Stepwise changes to a nanobody against a bacterial immunity protein

The target was a contact-dependent growth inhibition system immunity protein from Betaproteobacteria, or possibly one domain of it.

Target sequence: MTSQKLNALEQLLGSYFHQDWAEEFDSDKSAIQAIIESEPKEQLLAGAHEIDELLGSSLTSDELGEVLINKLGCYFDPATLGLTCEQWLKKVRQEFQHQH

Starting nanobody, numbered sequentially like the target: EVQLVESGGGLVQPGGSLRLSCAASGYTSGILEMGWYRQAPGKGREFVAAISSSGSTRYADSVKGRFTISRDNSKNTVYLQMNSLRAEDTAVYYCAALSILDGLTEYWGQGTQVTVSS

Predicted starting complex, target first:
């Protein structure tokens, strides 16, 4: 097993949802759109696979929130939209998998 | 922490079959992947097979078509079905698990001996 687990997702979410992300993007949707438009499709699909691994790993909602911030560098809080981390990650996965 | 216990090793004739089991216990939330490695006498530890928390599988080329990795409904027990065994498969087989908790920590079992001999 390699230390490269979650590397694609970390690069995708951490680079755009950085600590000051709300100064750069009006919404999570606009940040996700920027990811989709700027990043290679193979990277988006790798990120989607890594979301599947997180969702299949039996993490609690609190643990998954800690993973988002502390492992992935994602400073967007899904609770601001009334979503759980699981619900938001499912939406992100769908967007990464969608053929544009 | 995660504790891993292997079982199912033994002595088998060439062409025979064995099924290895690995049960994970402790803090099993956050396991991203479980799998099997093996180490023959005088050699380094080599990858055999793995199954991810999403159900994706991968195999070393040397075992493709002969070995199958699977897991139970709880995802805390993984199996290695080993068919068409050869003398080259003789090794200690180790279970491994990769957990996201504590910074992608790898946990290892104590190993189970598989001997393929006439």
């Amino acid at each position: 097993m390699t230390s490269q687990k979650l590397n694609a997702l970390e690069q995708l979410l951490g680079s755009y949802f950085h600590q000051d992300w709300a100064e750069e993007f009006d919404s999570d949707k606009s940040a996700i759109q920027a990811i989709i438009e700027s990043e290679p499709k193979e990277q988006l699909l790798a990120g989607a696979h890594e979301i599947d691994e997180l969702l299949g790993s039996s993490l609690t909602s609190d643990e998954l929130g800690e993973v988002l911030i502390n492992k992935l560098g994602c400073y967007f809080d899904p609770a601001t939209l009334g979503l759980t981390c699981e619900q938001w990650l499912k939406k992100v996965r769908q967007e990464f998998q969608h053929q544009h | 922490e995660v504790q891993l216990v292997e079982s199912g090793g033994g002595l088998v004739q060439p062409g025979g079959s064995l099924r290895l089991s690995c049960a994970a216990s402790g803090y099993t939330s956050g396991i991203l992947e479980m799998g099997w490695y093996r180490q023959a006498p005088g050699k380094g530890r080599e990858f055999v097979a793995a199954i991810s928390s999403s159900g994706s599988t991968r195999y070393a080329d040397s075992v493709k078509g002969r070995f199958t990795i699977s897991r139970d409904n709880s995802k805390n027990t993984v199996y290695l079905q080993m068919n068409s065994l050869r003398a080259e498969d003789t090794a200690v087989y180790y279970c491994a698990a990769l957990s996201i908790l504590d910074g992608l920590t790898e946990y290892w079992g104590q190993g189970t001996q598989v001997t393929v001999s006439s």

All structures and outcomes here are computed predictions, with no experimental check.

The first step, E33V/G35W, was predicted to weaken binding greatly. The nanobody's Glu33, in CDR1, had lain against the target's Lys5 and formed a salt bridge with it, while Gly35 made no lasting contact. The variant could not be placed reliably. Valine cannot pair with a lysine's charge, and tryptophan adds much bulk, so either could have been responsible. The starting design remained the incumbent.

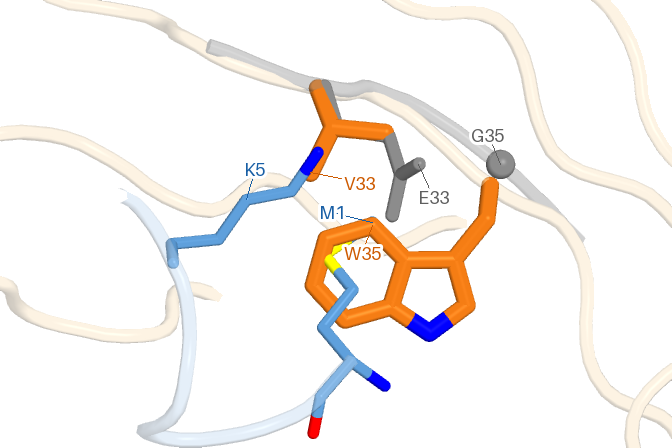
E33V/G35W laid onto the earlier pose near the target's Met1 and Lys5, with old side chains gray, new ones orange and target residues blue. In every panel, a dashed line is a polar contact in that particular model; some don't hold up in repeat predictions, and the text doesn't count them.

S54I/I100T was computed to be strongly unfavorable. Ser54 in CDR2 had rested on the target's Asp52 and Glu53, and Ile100 in CDR3 on its Leu6, Leu59, Val67 and Lys71. No dependable pose emerged. Each change plausibly mismatched its surroundings, putting a greasy group beside acids and a smaller, polar one in a largely hydrophobic patch, but their effects could not be separated.

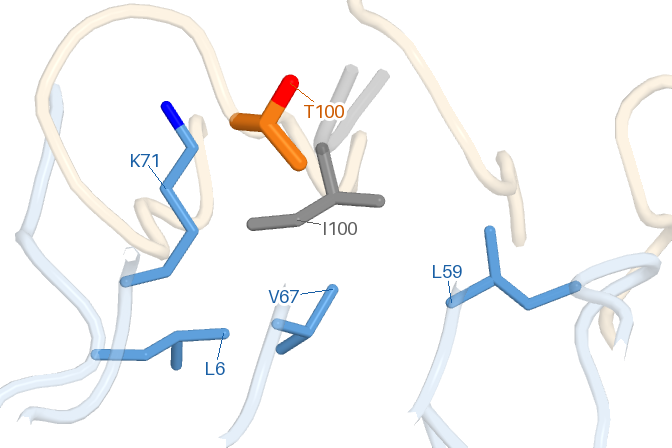
I100T among the target's Leu6, Leu59, Val67 and Lys71.

The CDR3 change L98I was predicted to strengthen binding, and it was carried forward. Leu98 had touched the target's Met1 and Lys5, and isoleucine kept the Lys5 contact, so added contacts did not explain the gain. Branching closer to the backbone may have steadied the loop while keeping the position hydrophobic.

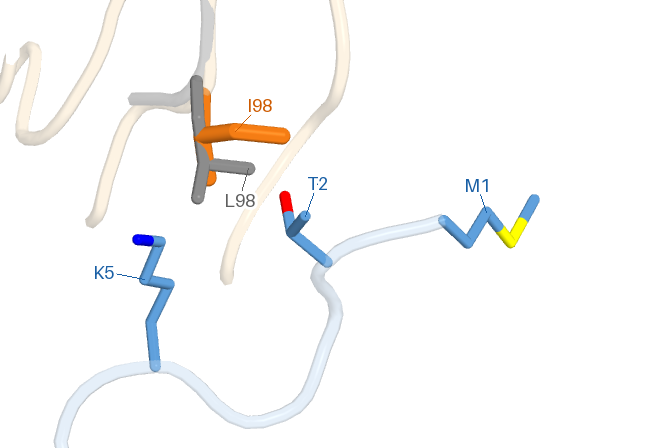
L98I beside the target's Met1, Thr2 and Lys5.

Against this new incumbent, S52D/I100L was computed to be highly unfavorable. Ser52 in CDR2 had leaned on the target's Glu53, and Ile100 had occupied the hydrophobic patch. The variant had no trustworthy pose. Aspartate brought a negative charge toward an acid and leucine altered the shape presented to the patch, leaving the cause open at this stage.

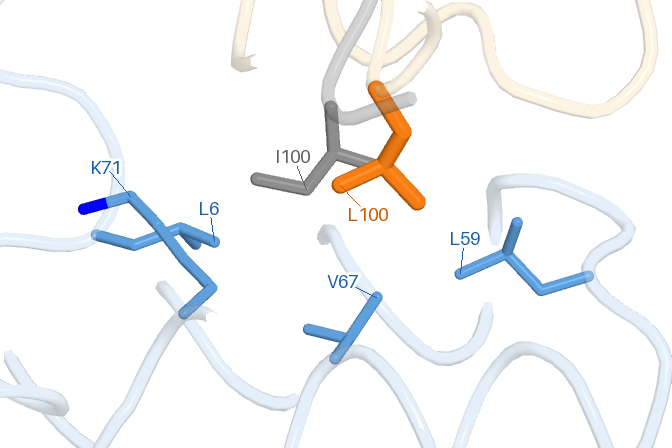
I100L laid onto the earlier pose, with the target's Leu6, Leu59, Val67 and Lys71.

With I100F alone, binding was predicted to weaken sharply. Isoleucine had nestled among the target's Leu6, Leu59, Val67 and Lys71, whereas the phenylalanine variant found no convincing position. Hydrophobicity was apparently not enough, and the site probably could not accommodate a broad, rigid ring.

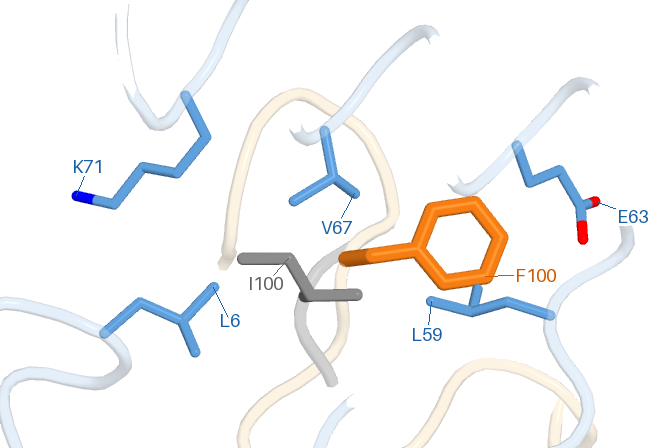
I100F with the target's Leu6, Leu59, Glu63, Val67 and Lys71.

G30N, in CDR1, was also computed to be very unfavorable. The backbone of Gly30 had hydrogen-bonded to the backbone of the target's Ser57, and with asparagine the complex became too uncertain to read. Such a close approach may leave little room for a side chain, or may need a conformation that glycine adopts most easily.

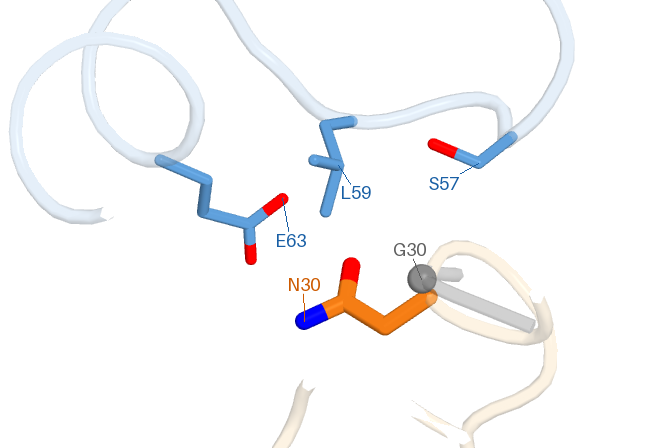
G30N laid onto the earlier pose near the target's Ser57, Leu59 and Glu63.

S52Y left predicted binding essentially unchanged, and the incumbent stayed. Tyrosine lay against the target's Glu53 just as serine had. This CDR2 position seemed to have space for a large side chain, although the ring found no new partner.

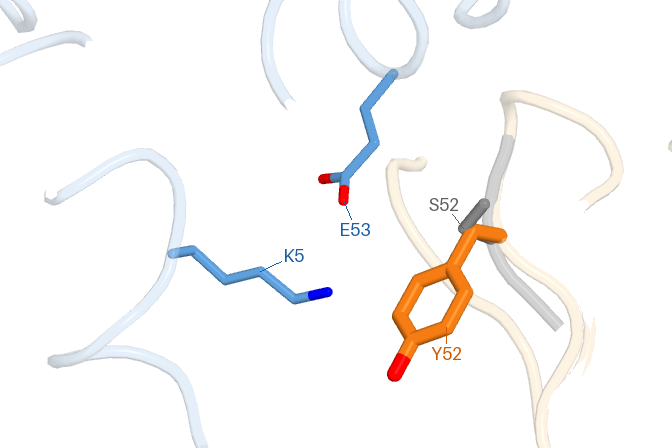
S52Y beside the target's Lys5 and Glu53.

The pair R58E/T105S was computed to be favorable and joined L98I in the incumbent. Neither position 58 in CDR2 nor position 105 in CDR3 touched the target consistently, before or after. The contacts therefore offered no explanation, and neither change could be credited alone.

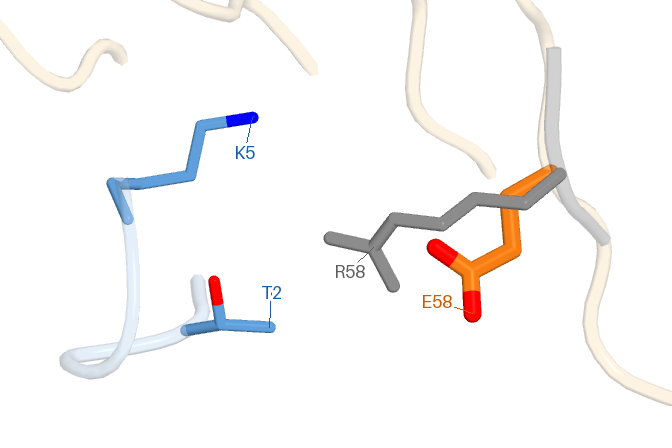
R58E shown with the target's Thr2 and Lys5.

Predicted binding weakened with L32V/S56T. In CDR1, Leu32 had reached the target's Leu6, but the shorter valine met Lys5 instead. In CDR2, Ser56 had only grazed the target's His49, whereas threonine lay against it and formed a hydrogen bond. The nanobody's Ser29 also gained a hydrogen bond to the backbone of the target's Ser58, and its Leu104 reached the target's Lys71. Losing the leucine-to-leucine contact may have outweighed these additions, though the threonine could also have carried a cost.

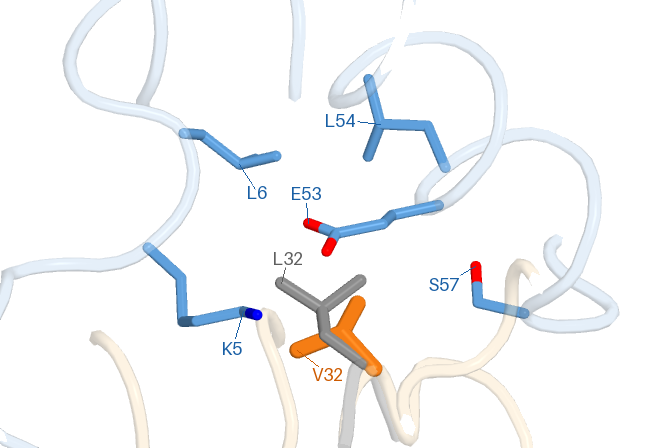
L32V near the target's Lys5, Leu6, Glu53, Leu54 and Ser57.

S53T was predicted to weaken binding substantially. Ser53 in CDR2 had hydrogen-bonded to the backbone of the target's Glu53 while fitting against its Gly56 and Ser57. Threonine preserved the hydrogen bond and the Gly56 contact but lost Ser57. The extra methyl group probably disturbed a snug fit against the target's helix, so keeping the hydroxyl was not sufficient.

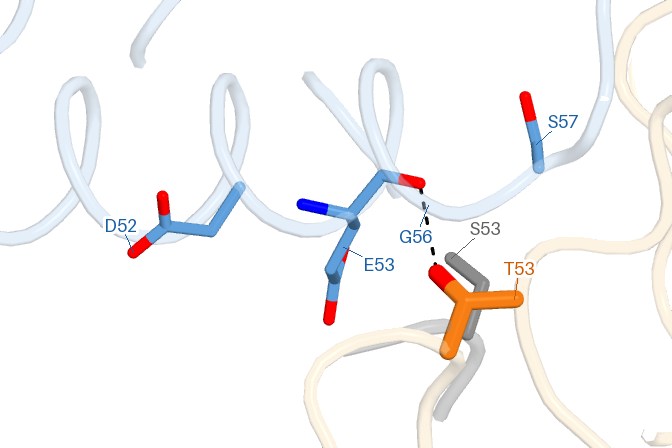
S53T against the target's Asp52, Glu53, Gly56 and Ser57.

The change I98N was computed to be unfavorable. In the incumbent, Ile98 sat against the target's Thr2 and Lys5, while asparagine merely brushed these and Met1. The nanobody's framework Lys75 also lost its hydrogen bond to the backbone of the target's Gly56. New contacts, from the nanobody's Ser29 to the target's Ser58 backbone and from its Leu101 to the target's Glu63, did not compensate. A polar amide seemed less suited than leucine or isoleucine to covering the nonpolar parts of the target's N-terminal residues.

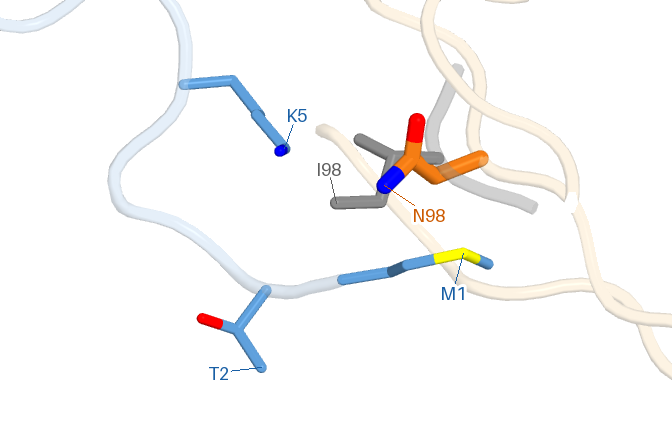
I98N beside the target's Met1, Thr2 and Lys5.

For L101G, the prediction was much weaker binding. Leu101 in CDR3 had lain on the target's Leu59, and the glycine variant had no reliable pose. Removing the side chain took away hydrophobic cover and may also have loosened the loop that held Ile100.

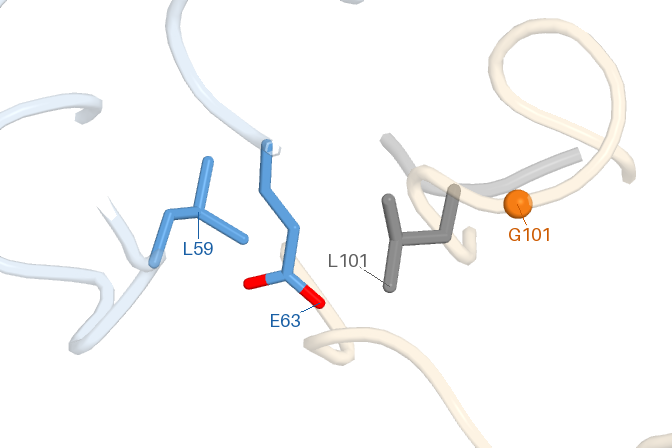
L101G near the target's Leu59 and Glu63.

L32Y was computed to be markedly unfavorable. The nanobody's Leu32 had met the target's Leu6, but with tyrosine no clear arrangement formed. A long ring with a polar tip was probably too much for this spot. Together with the valine variant, this suggested a preference for leucine's size and reach.

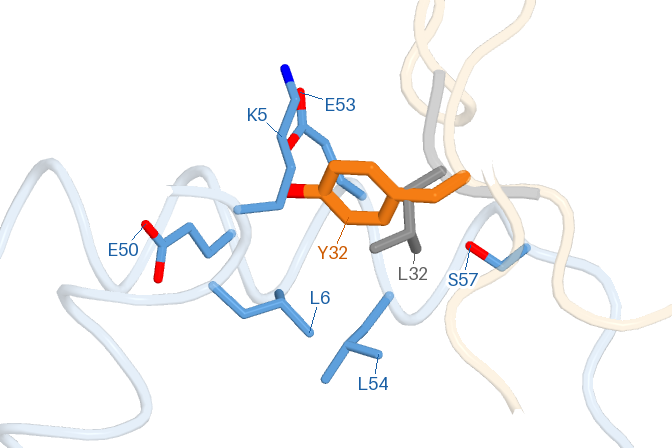
L32Y with the target's Lys5, Leu6, Glu50, Glu53, Leu54 and Ser57.

E33R/I98L was predicted to weaken binding severely. The nanobody's Glu33 had paired with the target's Lys5, and its Ile98 had touched Thr2 and Lys5, but the variant could not be positioned with any certainty. Leucine at 98 had been only a lesser handicap in the starting design, so arginine was the likelier cause, since it would replace a salt bridge with repulsion between positive charges.

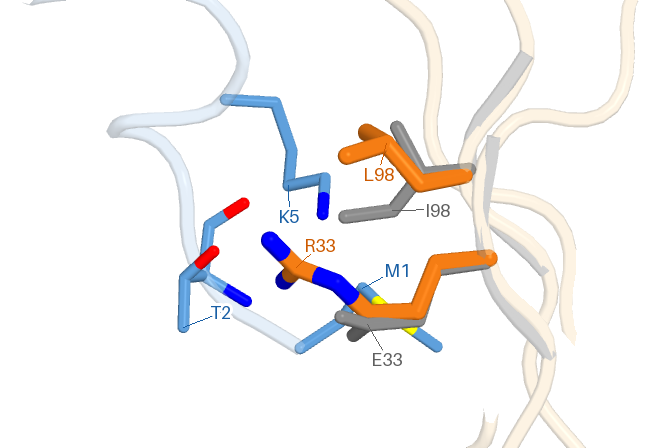
E33R/I98L laid onto the earlier pose beside the target's Met1, Thr2 and Lys5.

On its own, S52D was computed to be favorable, and it entered the incumbent. Like serine, the aspartate lay against the target's Glu53, but it added a hydrogen bond to the target's His49, and the nanobody's Leu32 now touched Glu53 as well. These gains apparently outweighed having like charges close together. In hindsight, this pointed to I100L as the problem in S52D/I100L, although the background sequence had changed in between.

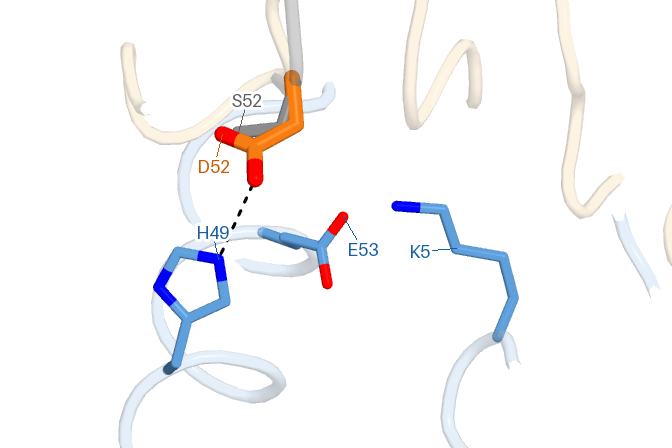
S52D near the target's Lys5, His49 and Glu53.

G30S/S56T was predicted to weaken binding. Serine at 30 lost glycine's backbone hydrogen bond to the target's Ser57 and only skimmed its Leu59. Threonine at 56 made fuller contact with the target's His49 than serine had, this time without a hydrogen bond. The nanobody's Leu32, Ser53 and Ile100 lost touch with the target's Glu53, Gly56 and Leu59, respectively, while its Leu101 reached Val67. The lost backbone bond fitted the earlier G30N result, but S56T was never tested alone and could not be cleared.

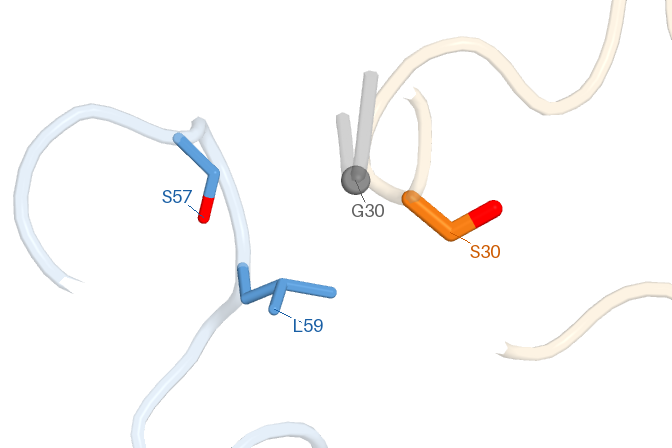
G30S beside the target's Ser57 and Leu59.

The best design overall carried S52D/R58E/L98I/T105S. It was predicted to bind far more strongly than the starting nanobody, with a confidently modelled interface.

Final sequence: EVQLVESGGGLVQPGGSLRLSCAASGYTSGILEMGWYRQAPGKGREFVAAIDSSGSTEYADSVKGRFTISRDNSKNTVYLQMNSLRAEDTAVYYCAAISILDGLSEYWGQGTQVTVSS

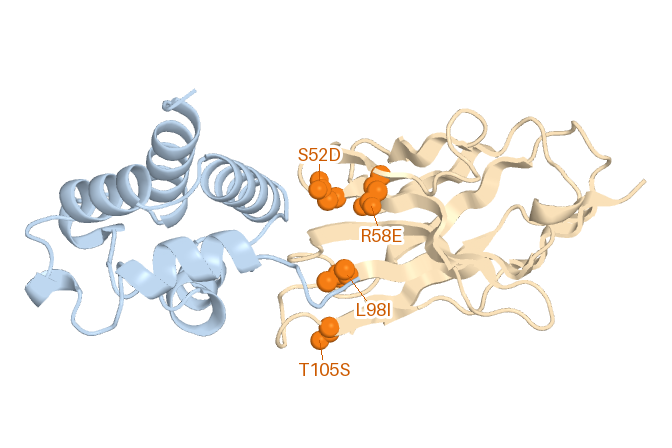
The whole final complex, with the target pale blue, the nanobody pale orange and the side chains that differ from the start as orange spheres.

Taken together, the predictions favored closely fitted aliphatic side chains on the target's hydrophobic surface. The nanobody's Ile100 sat among the target's Leu6, Leu59, Val67 and Lys71, supported by Leu101 on Leu59 and Leu32 on Leu6. At the target's N-terminus, they favored isoleucine at nanobody position 98 and an acid at 33 to pair with Lys5. Near the target's Glu53, Gly56 and Ser57, they favored small residues able to hydrogen-bond to its backbone, namely the nanobody's Gly30 and Ser53. Position 52 tolerated bulk but did best with an aspartate reaching the target's His49. Glu58 and Ser105 in the nanobody were favored as a pair, without a visible reason.

The predictions argued against rings at nanobody positions 32 and 100, added bulk at 30 or 53, a polar amide at 98 and removal of the side chain at 101. Less directly, because these changes came in pairs, they discouraged giving up the acid at 33, shortening Leu32 or replacing Ile100 even with leucine.